The target was a putative paraquat-inducible protein A from Sphingomonadaceae, and the chain studied may be only one domain of it. The binder was a nanobody of 119 residues. Both the structures and the outcomes below are computed predictions; nothing was measured in an assay.

Target sequence: MSFPNETLDAAHRHSANHKAELERSEVCGCFFCEKAFAVKDIAEWVDDESGTALCPRCGVDAVIGSASGFPVADAKFIGAMRERWFN

Starting binder sequence: QVQLVESGGGLVQAGGSLRLSCAASGSTSNTYLEGWYRQAPGKQRELVAAISYKGITFYADSVKGRFTISRDNAKNTVYLQMNSLKPGDTAVYYCNLRTREGYYRDDYWGQGTQVTVSS

The predicted pose of the binder on its target:
């Protein structure tokens, strides 16, 4: 399954300044290391206007929460995000 | 500003080894990801290996078990140890360093070092 670039770009906008959204999320996904985790597992935040999470597994600021409406636990979606933003 | 200088490339026989170095200078304190990419003629550049500031490593399937990325923080240098080299590893290898400061994310690239593996 492929995702349109517009979808992947829209999802990327949810990877920063997103602390409140992550706190409403049932699950978070990292599109660099492709691991999923709960918001409570996030230990480090970028000190910016609204907070940007660092992935608790790899440390990259590539976290998207499920409250964004994107399928952050879906391996095909997370893989497409990684391909677009890290390859 | 960050400047990256790769070294260690060259010609090697298949089965041999090379160690690439990427020395970083300038404002590197906000580095969160460093990696090696390679590009062979007529192909797209591909990520070979990466290391996060937490030391978590990633490898492309084609190099797993043969290549090792590592980091020397005191020298601000990232290494790629390449063992059991194959002709298919022939490419220009580029060092990449990514920084963040607040909202801003920057990519820095070296000029590349040629690796040629002869059969």
């Amino acid at each position: 399954m492929s995702f349109p670039n517009e979808t992947l770009d829209a999802a990327h906008r949810h990877s920063a300044n997103h602390k409140a959204e992550l706190e409403r999320s049932e699950v978070c996904g990292c599109f660099f290391c492709e691991k999923a985790f709960a918001v409570k597992d996030i230990a480090e935040w970028v000190d910016d206007e609204s907070g940007t999470a660092l992935c608790p597994r790899c440390g990259v600021d590539a976290v998207i929460g499920s409250a964004s409406g994107f399928p952050v636990a879906d391996a095909k979606f997370i893989g497409a995000m990684r391909e677009r933003w890290f390859n | 500003q960050v400047q990256l200088v790769e070294s260690g490339g060259g010609l090697v026989q298949a089965g041999g080894s090379l160690r690439l170095s990427c020395a970083a200078s300038g404002s590197t304190s906000n580095t969160y990801l460093e990696g090696w990419y390679r590009q062979a003629p007529g192909k797209q550049r591909e990520l070979v290996a990466a290391i996060s500031y937490k030391g978590i490593t990633f490898y492309a399937d084609s190099v797993k078990g043969r290549f090792t990325i590592s980091r020397d923080n005191a020298k601000n240098t990232v290494y790629l140890q390449m063992n059991s080299l194959k002709p298919g590893d022939t490419a220009v290898y580029y060092c990449n360093l990514r920084t963040r400061e607040g909202y801003y994310r920057d990519d820095y690239w070296g000029q590349g070092t040629q690796v040629t593996v002869s059969s």

Residues are numbered sequentially along each chain as shown. The target's site combined helical residues, among them His12, Arg82, Trp85 and Phe86, with loops running through Phe32, Val46 to Glu49, and Leu54 to Asp61. It was therefore part greasy and part acidic, with Asp47, Asp48 and Asp61 supplying negative charge. In the starting model, the binder's CDR1 and CDR2 lay mainly against the loops and Phe32, while CDR3 brought arginines towards Asp61 and Phe86. Each trial below was compared with the best design at that point, called the parent sequence.

### Trial 1: S52G and R105L

S52G and R105L were logged together. Predicted affinity for the target: much worsened. In the parent sequence, the side chain of Ser52 (CDR2) hydrogen-bonded to the backbone of the target's Cys58, and Arg105 (CDR3) formed a salt bridge with the target's Asp61. The variant's pose was too uncertain for its new contacts to be read. Neither glycine nor leucine can replace those polar interactions, which may explain the loss, but the two effects were not separated. The parent sequence was kept.

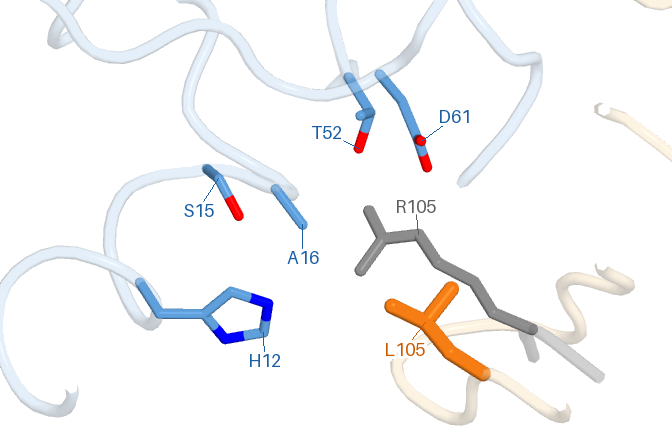
R105L, with the old side chain in gray, the new one in orange and target residues including Ser15 and Asp61 in blue. Throughout, dashed lines are the polar contacts of just the one model drawn; a bond that most other predictions lack is treated as absent in the text.

### Trial 2: Y53A and R105Q

The takeaway for Y53A with R105Q was that predicted binding deteriorated. Tyr53 (CDR2) had hydrogen-bonded to the target's Glu44 and packed against its Leu54; Arg105 had its salt bridge with Asp61. The model again gave no trustworthy placement for the variant. Alanine is small and glutamine uncharged, so both contacts were probably weakened, in unknown proportion. The parent sequence stayed in place.

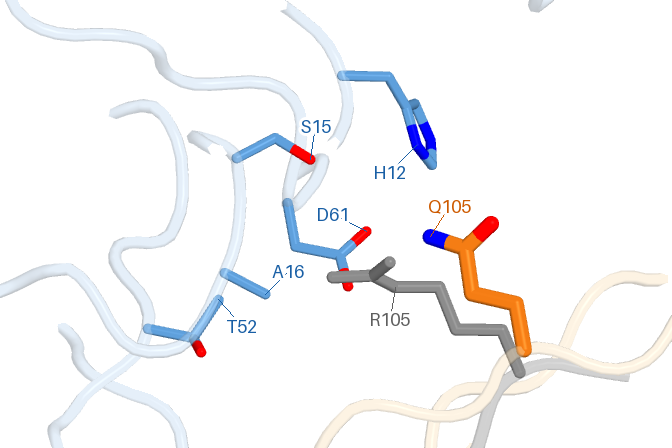
R105Q, laid onto the earlier design's pose, near the target's His12, Ser15 and Asp61.

### Trial 3: Y32Q and I56V

One would expect the variant carrying Y32Q and I56V to bind the target far more tightly than the parent sequence. In CDR1, Tyr32 had packed on the target's Val60; Gln32 instead hydrogen-bonded through its side chain to the backbone of Gly59 and packed on Asp61. In CDR2, Val56 kept the contact with Cys58 that Ile56 had made. A polar side chain may suit this loop better than tyrosine, although the pair was not tested apart. Both substitutions were carried forward.

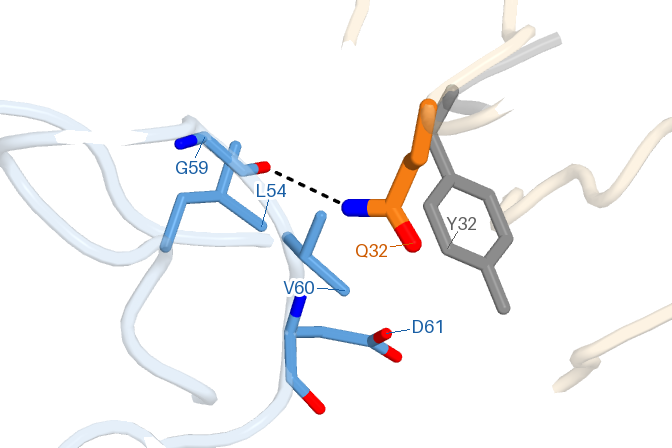
Y32Q beside the target's Gly59, Val60 and Asp61.

### Trial 4: F58Y and R98T

According to the structural model, F58Y with R98T sharply decreased binding to the target. Tyr58 (CDR2) kept the packing of Phe58 on the target's Phe32 and Arg82 and added a hydrogen bond to Arg82. Arg98 (CDR3) had hydrogen-bonded to the backbone of Trp85 and packed on Phe86; Thr98 held no steady contact. Threonine may simply be too short to replace arginine there, but the trial could not apportion the loss. The parent sequence was unchanged.

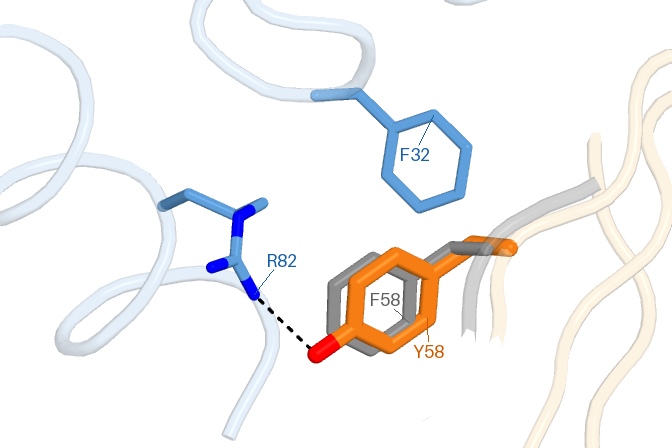
F58Y beside the target's Phe32 and Arg82.

### Trial 5: S52W and R100M

Engineered into the parent sequence, S52W and R100M were together predicted to loosen binding greatly. Ser52 had contacted Cys58, including its backbone. Arg100 (CDR3) had formed salt bridges with the target's Asp48 and Asp61, hydrogen-bonded to Thr52 and packed on Val46. No dependable pose emerged for the variant. Methionine carries no charge to answer the two aspartates, a plausible part of the loss, though bulky Trp52 may also have contributed. Neither substitution was retained.

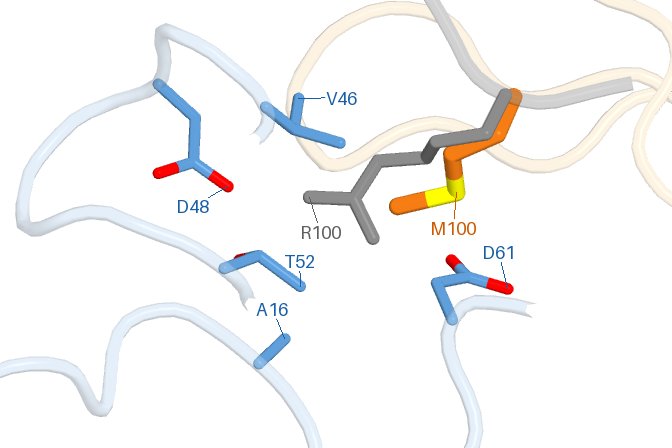
R100M, laid onto the earlier design's pose, near the target's Val46, Asp48 and Asp61.

### Trial 6: F58L

Predicted affinity for the target after F58L: reduced. Leu58 still packed on the target's Phe32 and Arg82, exactly the partners Phe58 had touched, so the contacts alone did not explain the decline. Losing the aromatic ring may have made that packing less favorable. Phe58 was retained.

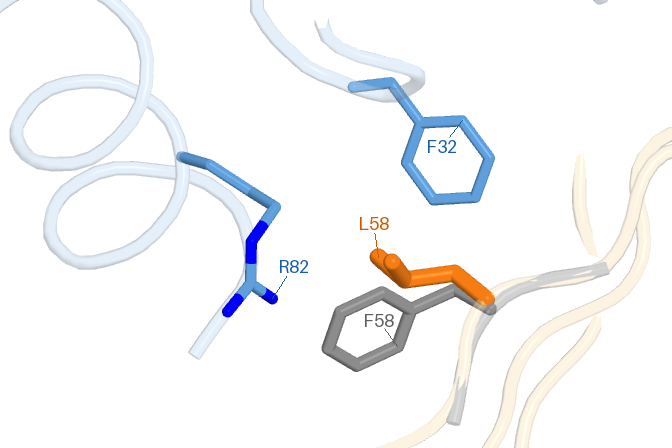
F58L beside the target's Phe32 and Arg82.

### Trial 7: Q32Y and K54V

Q32Y and K54V were logged together. Predicted affinity for the target: much worsened. Tyr32 gave up the hydrogen bond to Gly59's backbone and packed on Val60 and Asp61. In CDR2, Lys54 had formed a salt bridge with the target's Glu44 and packed on Cys58 and Gly59, whereas Val54 made only marginal contact. Valine's short side chain may have left this part of the loop poorly covered, but the tyrosine could have contributed too. The parent sequence kept Gln32 and Lys54.

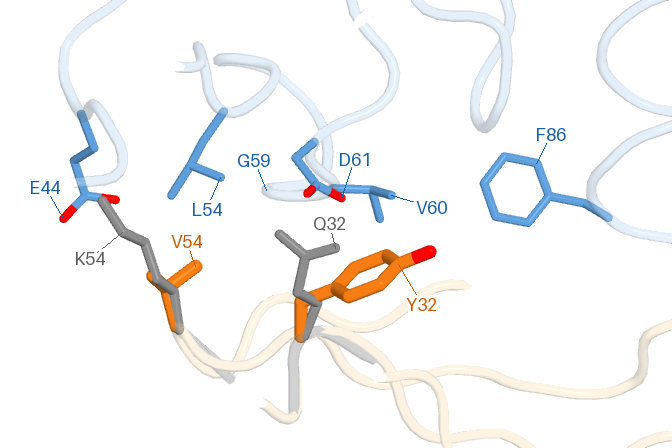
K54V and Q32Y, with the old binder laid onto the new pose, near the target's Glu44, Gly59 and Asp61.

### Trial 8: Q32Y and K54F

The takeaway for Q32Y with K54F was that predicted binding deteriorated severely. Tyr32 again replaced the hydrogen bond to Gly59's backbone with packing on Val60 and Asp61. Phe54 packed on the target's Glu44, Leu54 and Gly59 but lost the salt bridge and the contact with Cys58. The bulky ring may fit poorly here, though the shared Q32Y substitution prevented a firm assignment. The parent sequence remained.

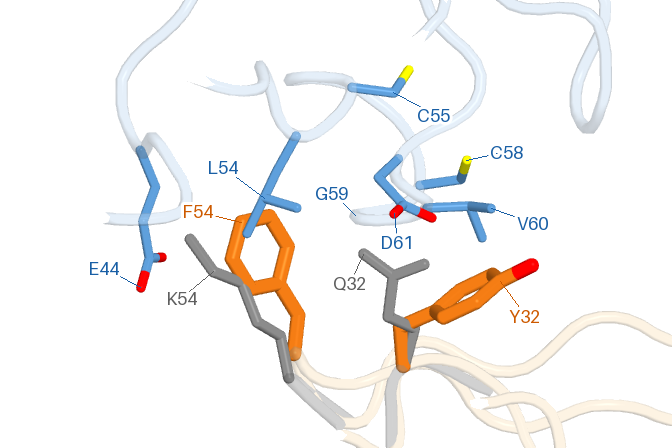
K54F and Q32Y, with the old binder laid onto the new pose, near the target's Glu44, Leu54 and Gly59.

### Trial 9: K54G

One would expect the K54G variant to bind the target far more weakly than the parent sequence. Lys54's salt bridge with Glu44 and its packing on Cys58 and Gly59 disappeared, leaving Gly54 with only faint contact at Cys58. Gln32 also lost its hydrogen bond to Gly59's backbone. With no side chain, glycine probably could not cover the loop, and here the change stood alone. Lys54 was kept.

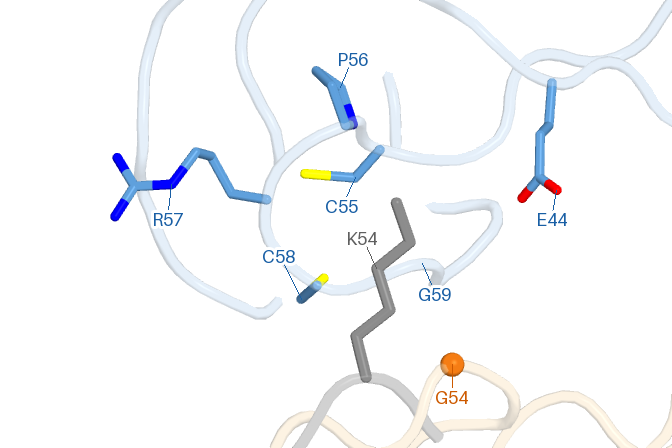
K54G near the target's Glu44, Cys58 and Gly59.

### Trial 10: A50V and G102S

According to the structural model, A50V with G102S sharply decreased binding to the target. Val50 (CDR2) packed on the target's Phe32 as Ala50 had. In CDR3, Gly102 had lain close to Val46, Asp47 and Asp48 without firm contact, and Ser102 held nothing steadily. Elsewhere, Arg98 lost its hydrogen bond to Trp85's backbone and Arg100 its salt bridge with Asp48. Those indirect losses may explain the result better than the substituted residues' own contacts. The parent sequence was retained.

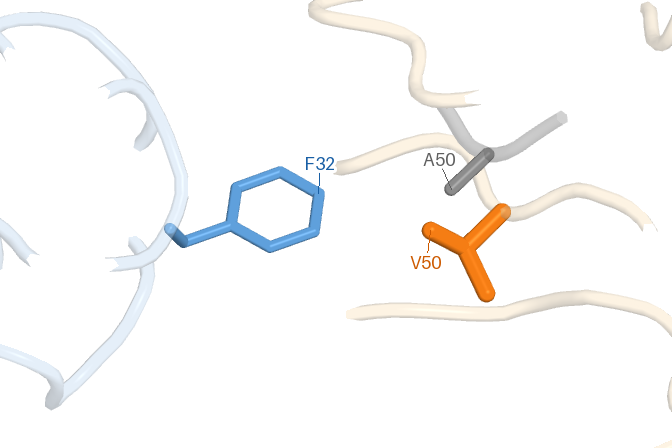
A50V beside the target's Phe32.

### Trial 11: R100D

Engineered into the parent sequence, R100D was predicted to loosen binding greatly. Arg100 had bridged to both Asp48 and Asp61; Asp100 kept only the packing on Val46 and placed a negative charge close to Asp61. Repulsion between like charges, added to the lost salt bridges, is the likely reason. Arg100 was kept.

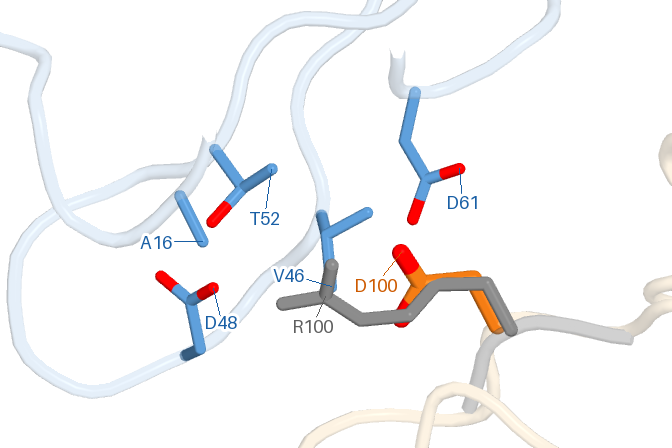
R100D near the target's Val46, Asp48 and Asp61.

### Trial 12: Q32I and F58L

Predicted affinity for the target after Q32I with F58L: essentially unchanged. Ile32 lost the hydrogen bond to Gly59's backbone but packed on the target's Leu54 and Asp61, while Leu58 kept its contacts with Phe32 and Arg82. Since F58L alone had been predicted to weaken binding, greasy packing by Ile32 may have compensated. Without a clear gain, the parent sequence was kept.

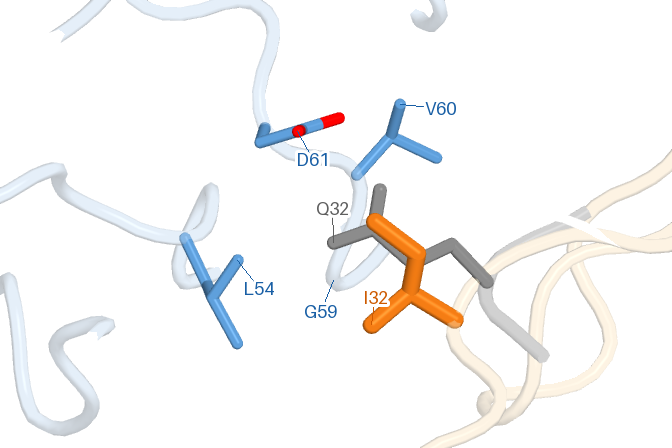
Q32I near the target's Leu54, Gly59 and Asp61.

### Trial 13: F58D and R105Q

F58D and R105Q were logged together. Predicted affinity for the target: much worsened. Asp58 retained contact with Phe32 but not Arg82. Arg105 had by now combined its salt bridge with Asp61 with hydrogen bonds to Ser15 and to the backbones of Ser15 and Asp61; Gln105 turned to His12 and the backbone of Trp85 instead. An uncharged glutamine cannot restore the salt bridge, which may matter, but Asp58 was an equally open suspect. The parent sequence stayed.

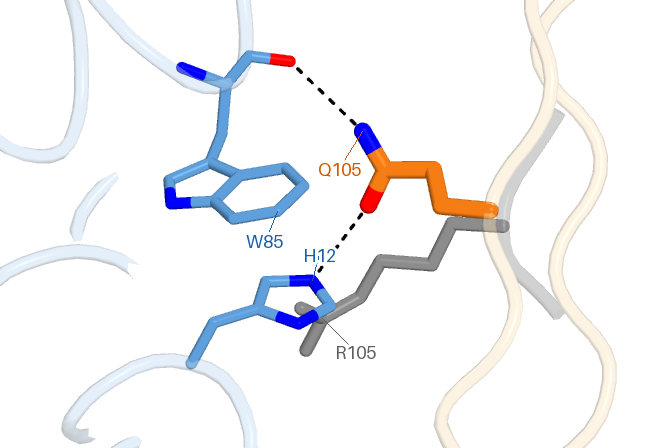
R105Q, with the old binder laid onto the new pose, near the target's His12 and Trp85.

### Trial 14: R105L

The takeaway for R105L was that predicted binding deteriorated severely. Leu105 held no steady contact with the target, so the salt bridge with Asp61 and the hydrogen bonds around Ser15 all vanished. Tested alone, the substitution suggested that leucine, lacking charge and polarity, could not do arginine's work here. Arg105 was kept.

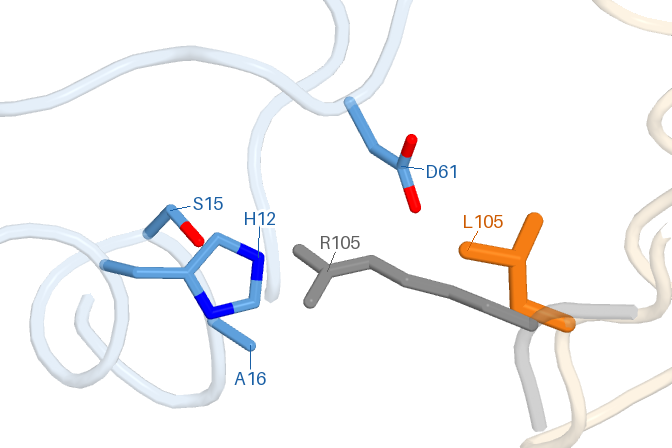
R105L near the target's His12, Ser15 and Asp61.

### Trial 15: Y53I

One would expect the Y53I variant to bind the target more tightly than the parent sequence. Ile53 gave up Tyr53's hydrogen bond to Glu44 but still packed on Gly59, while neighboring Lys54 gained packing on Pro56. The contact changes did not fully account for the gain; a compact, greasy side chain may simply suit this loop better. Y53I was carried forward.

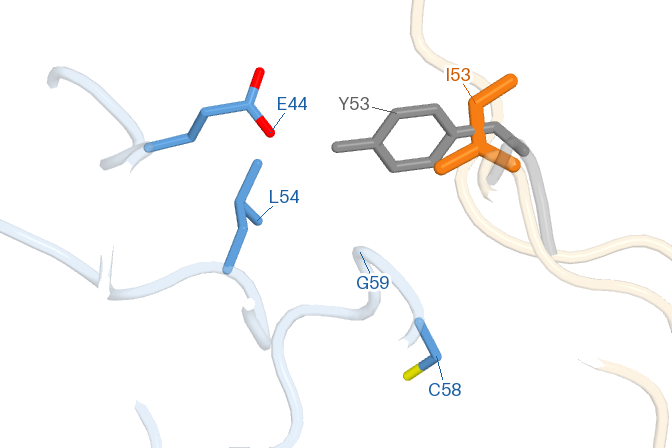
Y53I near the target's Glu44, Leu54 and Gly59.

### Trial 16: D106L

According to the structural model, D106L left binding to the target essentially unaffected. Neither Asp106 nor Leu106 (CDR3) held steady contact with the target. Nearby, Arg100 lost its contacts with Thr52 while Gln32 gained a hydrogen bond to Asp61. The small effect fits a position that does not itself touch the target. The parent sequence was kept.

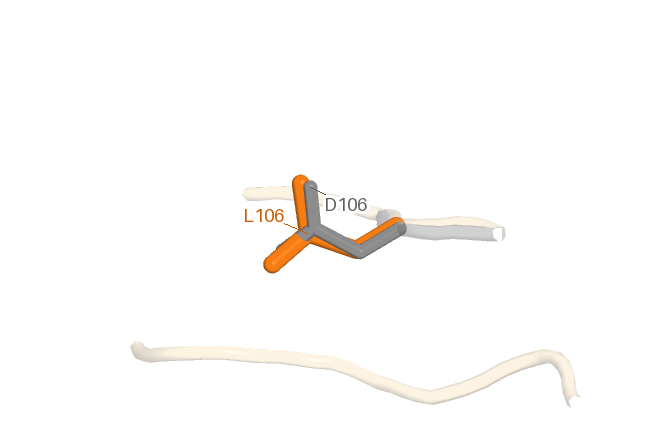
D106L, with no target residue close enough to be drawn.

### Trial 17: K54L and G102R

Engineered into the parent sequence, K54L and G102R were together predicted to tighten binding. Leu54 surrendered the salt bridge with Glu44 but still packed on Cys58 and Gly59. Arg102 formed a salt bridge with the target's Asp47 and hydrogen-bonded to its backbone, where glycine had made no firm contact. The new opposite-charge pairing may have outweighed the one lost, though the two substitutions were never separated. Both were carried forward.

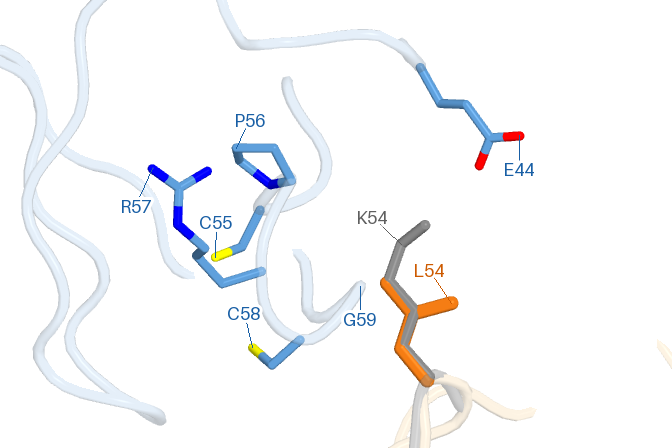
K54L near the target's Glu44, Cys58 and Gly59.

### Trial 18: L54M and R98L

Predicted affinity for the target after L54M with R98L: greatly reduced. Met54 kept Leu54's contacts with Cys58 and Gly59 and added Pro56 and Arg57. Leu98, by contrast, lost both the hydrogen bond to Trp85's backbone and the packing on Phe86. Leucine cannot supply arginine's polar contact, a plausible cause, but the pairing left Met54's share unknown. The parent sequence remained.

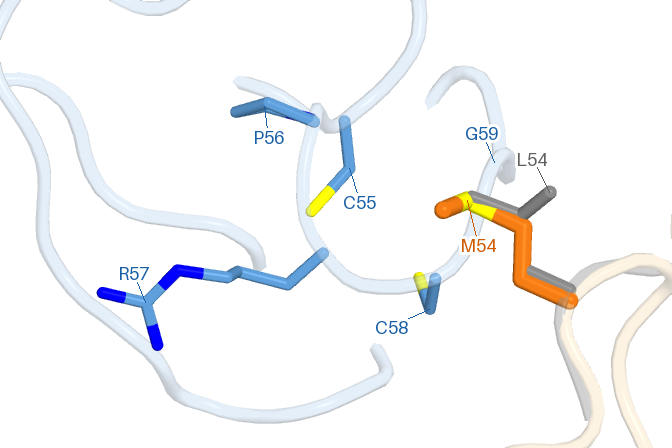
L54M near the target's Pro56, Arg57 and Gly59.

### Trial 19: R102S and R105S

R102S and R105S were logged together. Predicted affinity for the target: much worsened. Ser102 exchanged the salt bridge with Asp47 for a hydrogen bond to the target's Asn17, and Ser105 held no steady contact where Arg105 had engaged Ser15 and Asp61. Removing two positive charges from an acidic site probably explains the loss, without showing how much each contributed. The parent sequence was not changed.

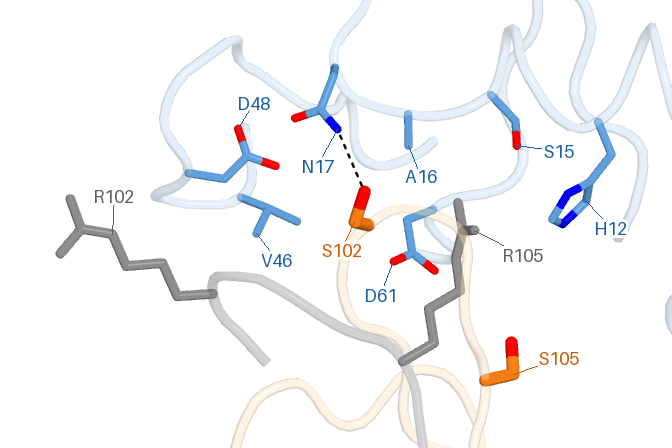
R105S and R102S near the target's Ser15, Asn17, Asp47's neighbor Asp48, and Asp61.

### The final design

Final binder sequence: QVQLVESGGGLVQAGGSLRLSCAASGSTSNTQLEGWYRQAPGKQRELVAAISILGVTFYADSVKGRFTISRDNAKNTVYLQMNSLKPGDTAVYYCNLRTRERYYRDDYWGQGTQVTVSS

The overall best was the design from trial 17, carrying Y32Q, Y53I, K54L, I56V and G102R. It was predicted to bind far more tightly than the starting design, with a confidently modelled interface.

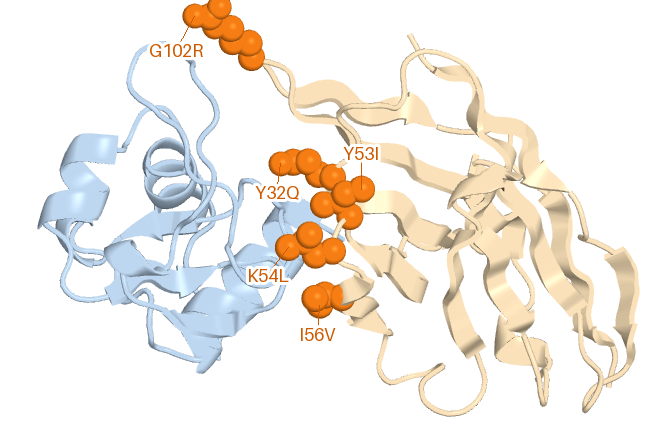
The whole final complex, with the target in pale blue, the binder in pale orange and the side chains that differ from the start as orange spheres.

### What this target wants from a binder

The predictions favored a positively charged CDR3 facing the target's aspartates. Arg105, which engaged Asp61 and Ser15, had the firmest support: leucine alone was costly, and glutamine and serine fared badly in combinations. Arg100 needed its positive charge near Asp48 and Asp61; aspartate alone was strongly disfavored, and methionine failed alongside S52W. Arg98 appeared important for reaching Trp85 and Phe86, though both of its replacements were tested with other changes. Arg102 looked useful against Asp47, with the same reservation.

In CDR2, the predictions favored compact, greasy side chains against the Leu54 to Gly59 loop. Isoleucine at 53 improved on tyrosine by itself. Leucine at 54 arrived with G102R, so its own value is uncertain; glycine there was clearly poor, and valine, phenylalanine and methionine all failed in company. Phe58 was preferred to leucine when tested alone, against Phe32 and Arg82. Ser52, which reached Cys58's backbone, was best left alone, since both replacements failed in pairs.

In CDR1, glutamine at 32 was favored near Gly59 and Asp61, and isoleucine may be tolerated. Position 106 seemed free to vary. Above all, the predictions advised against placing negative charge near Asp61 or trading away the CDR3 arginines.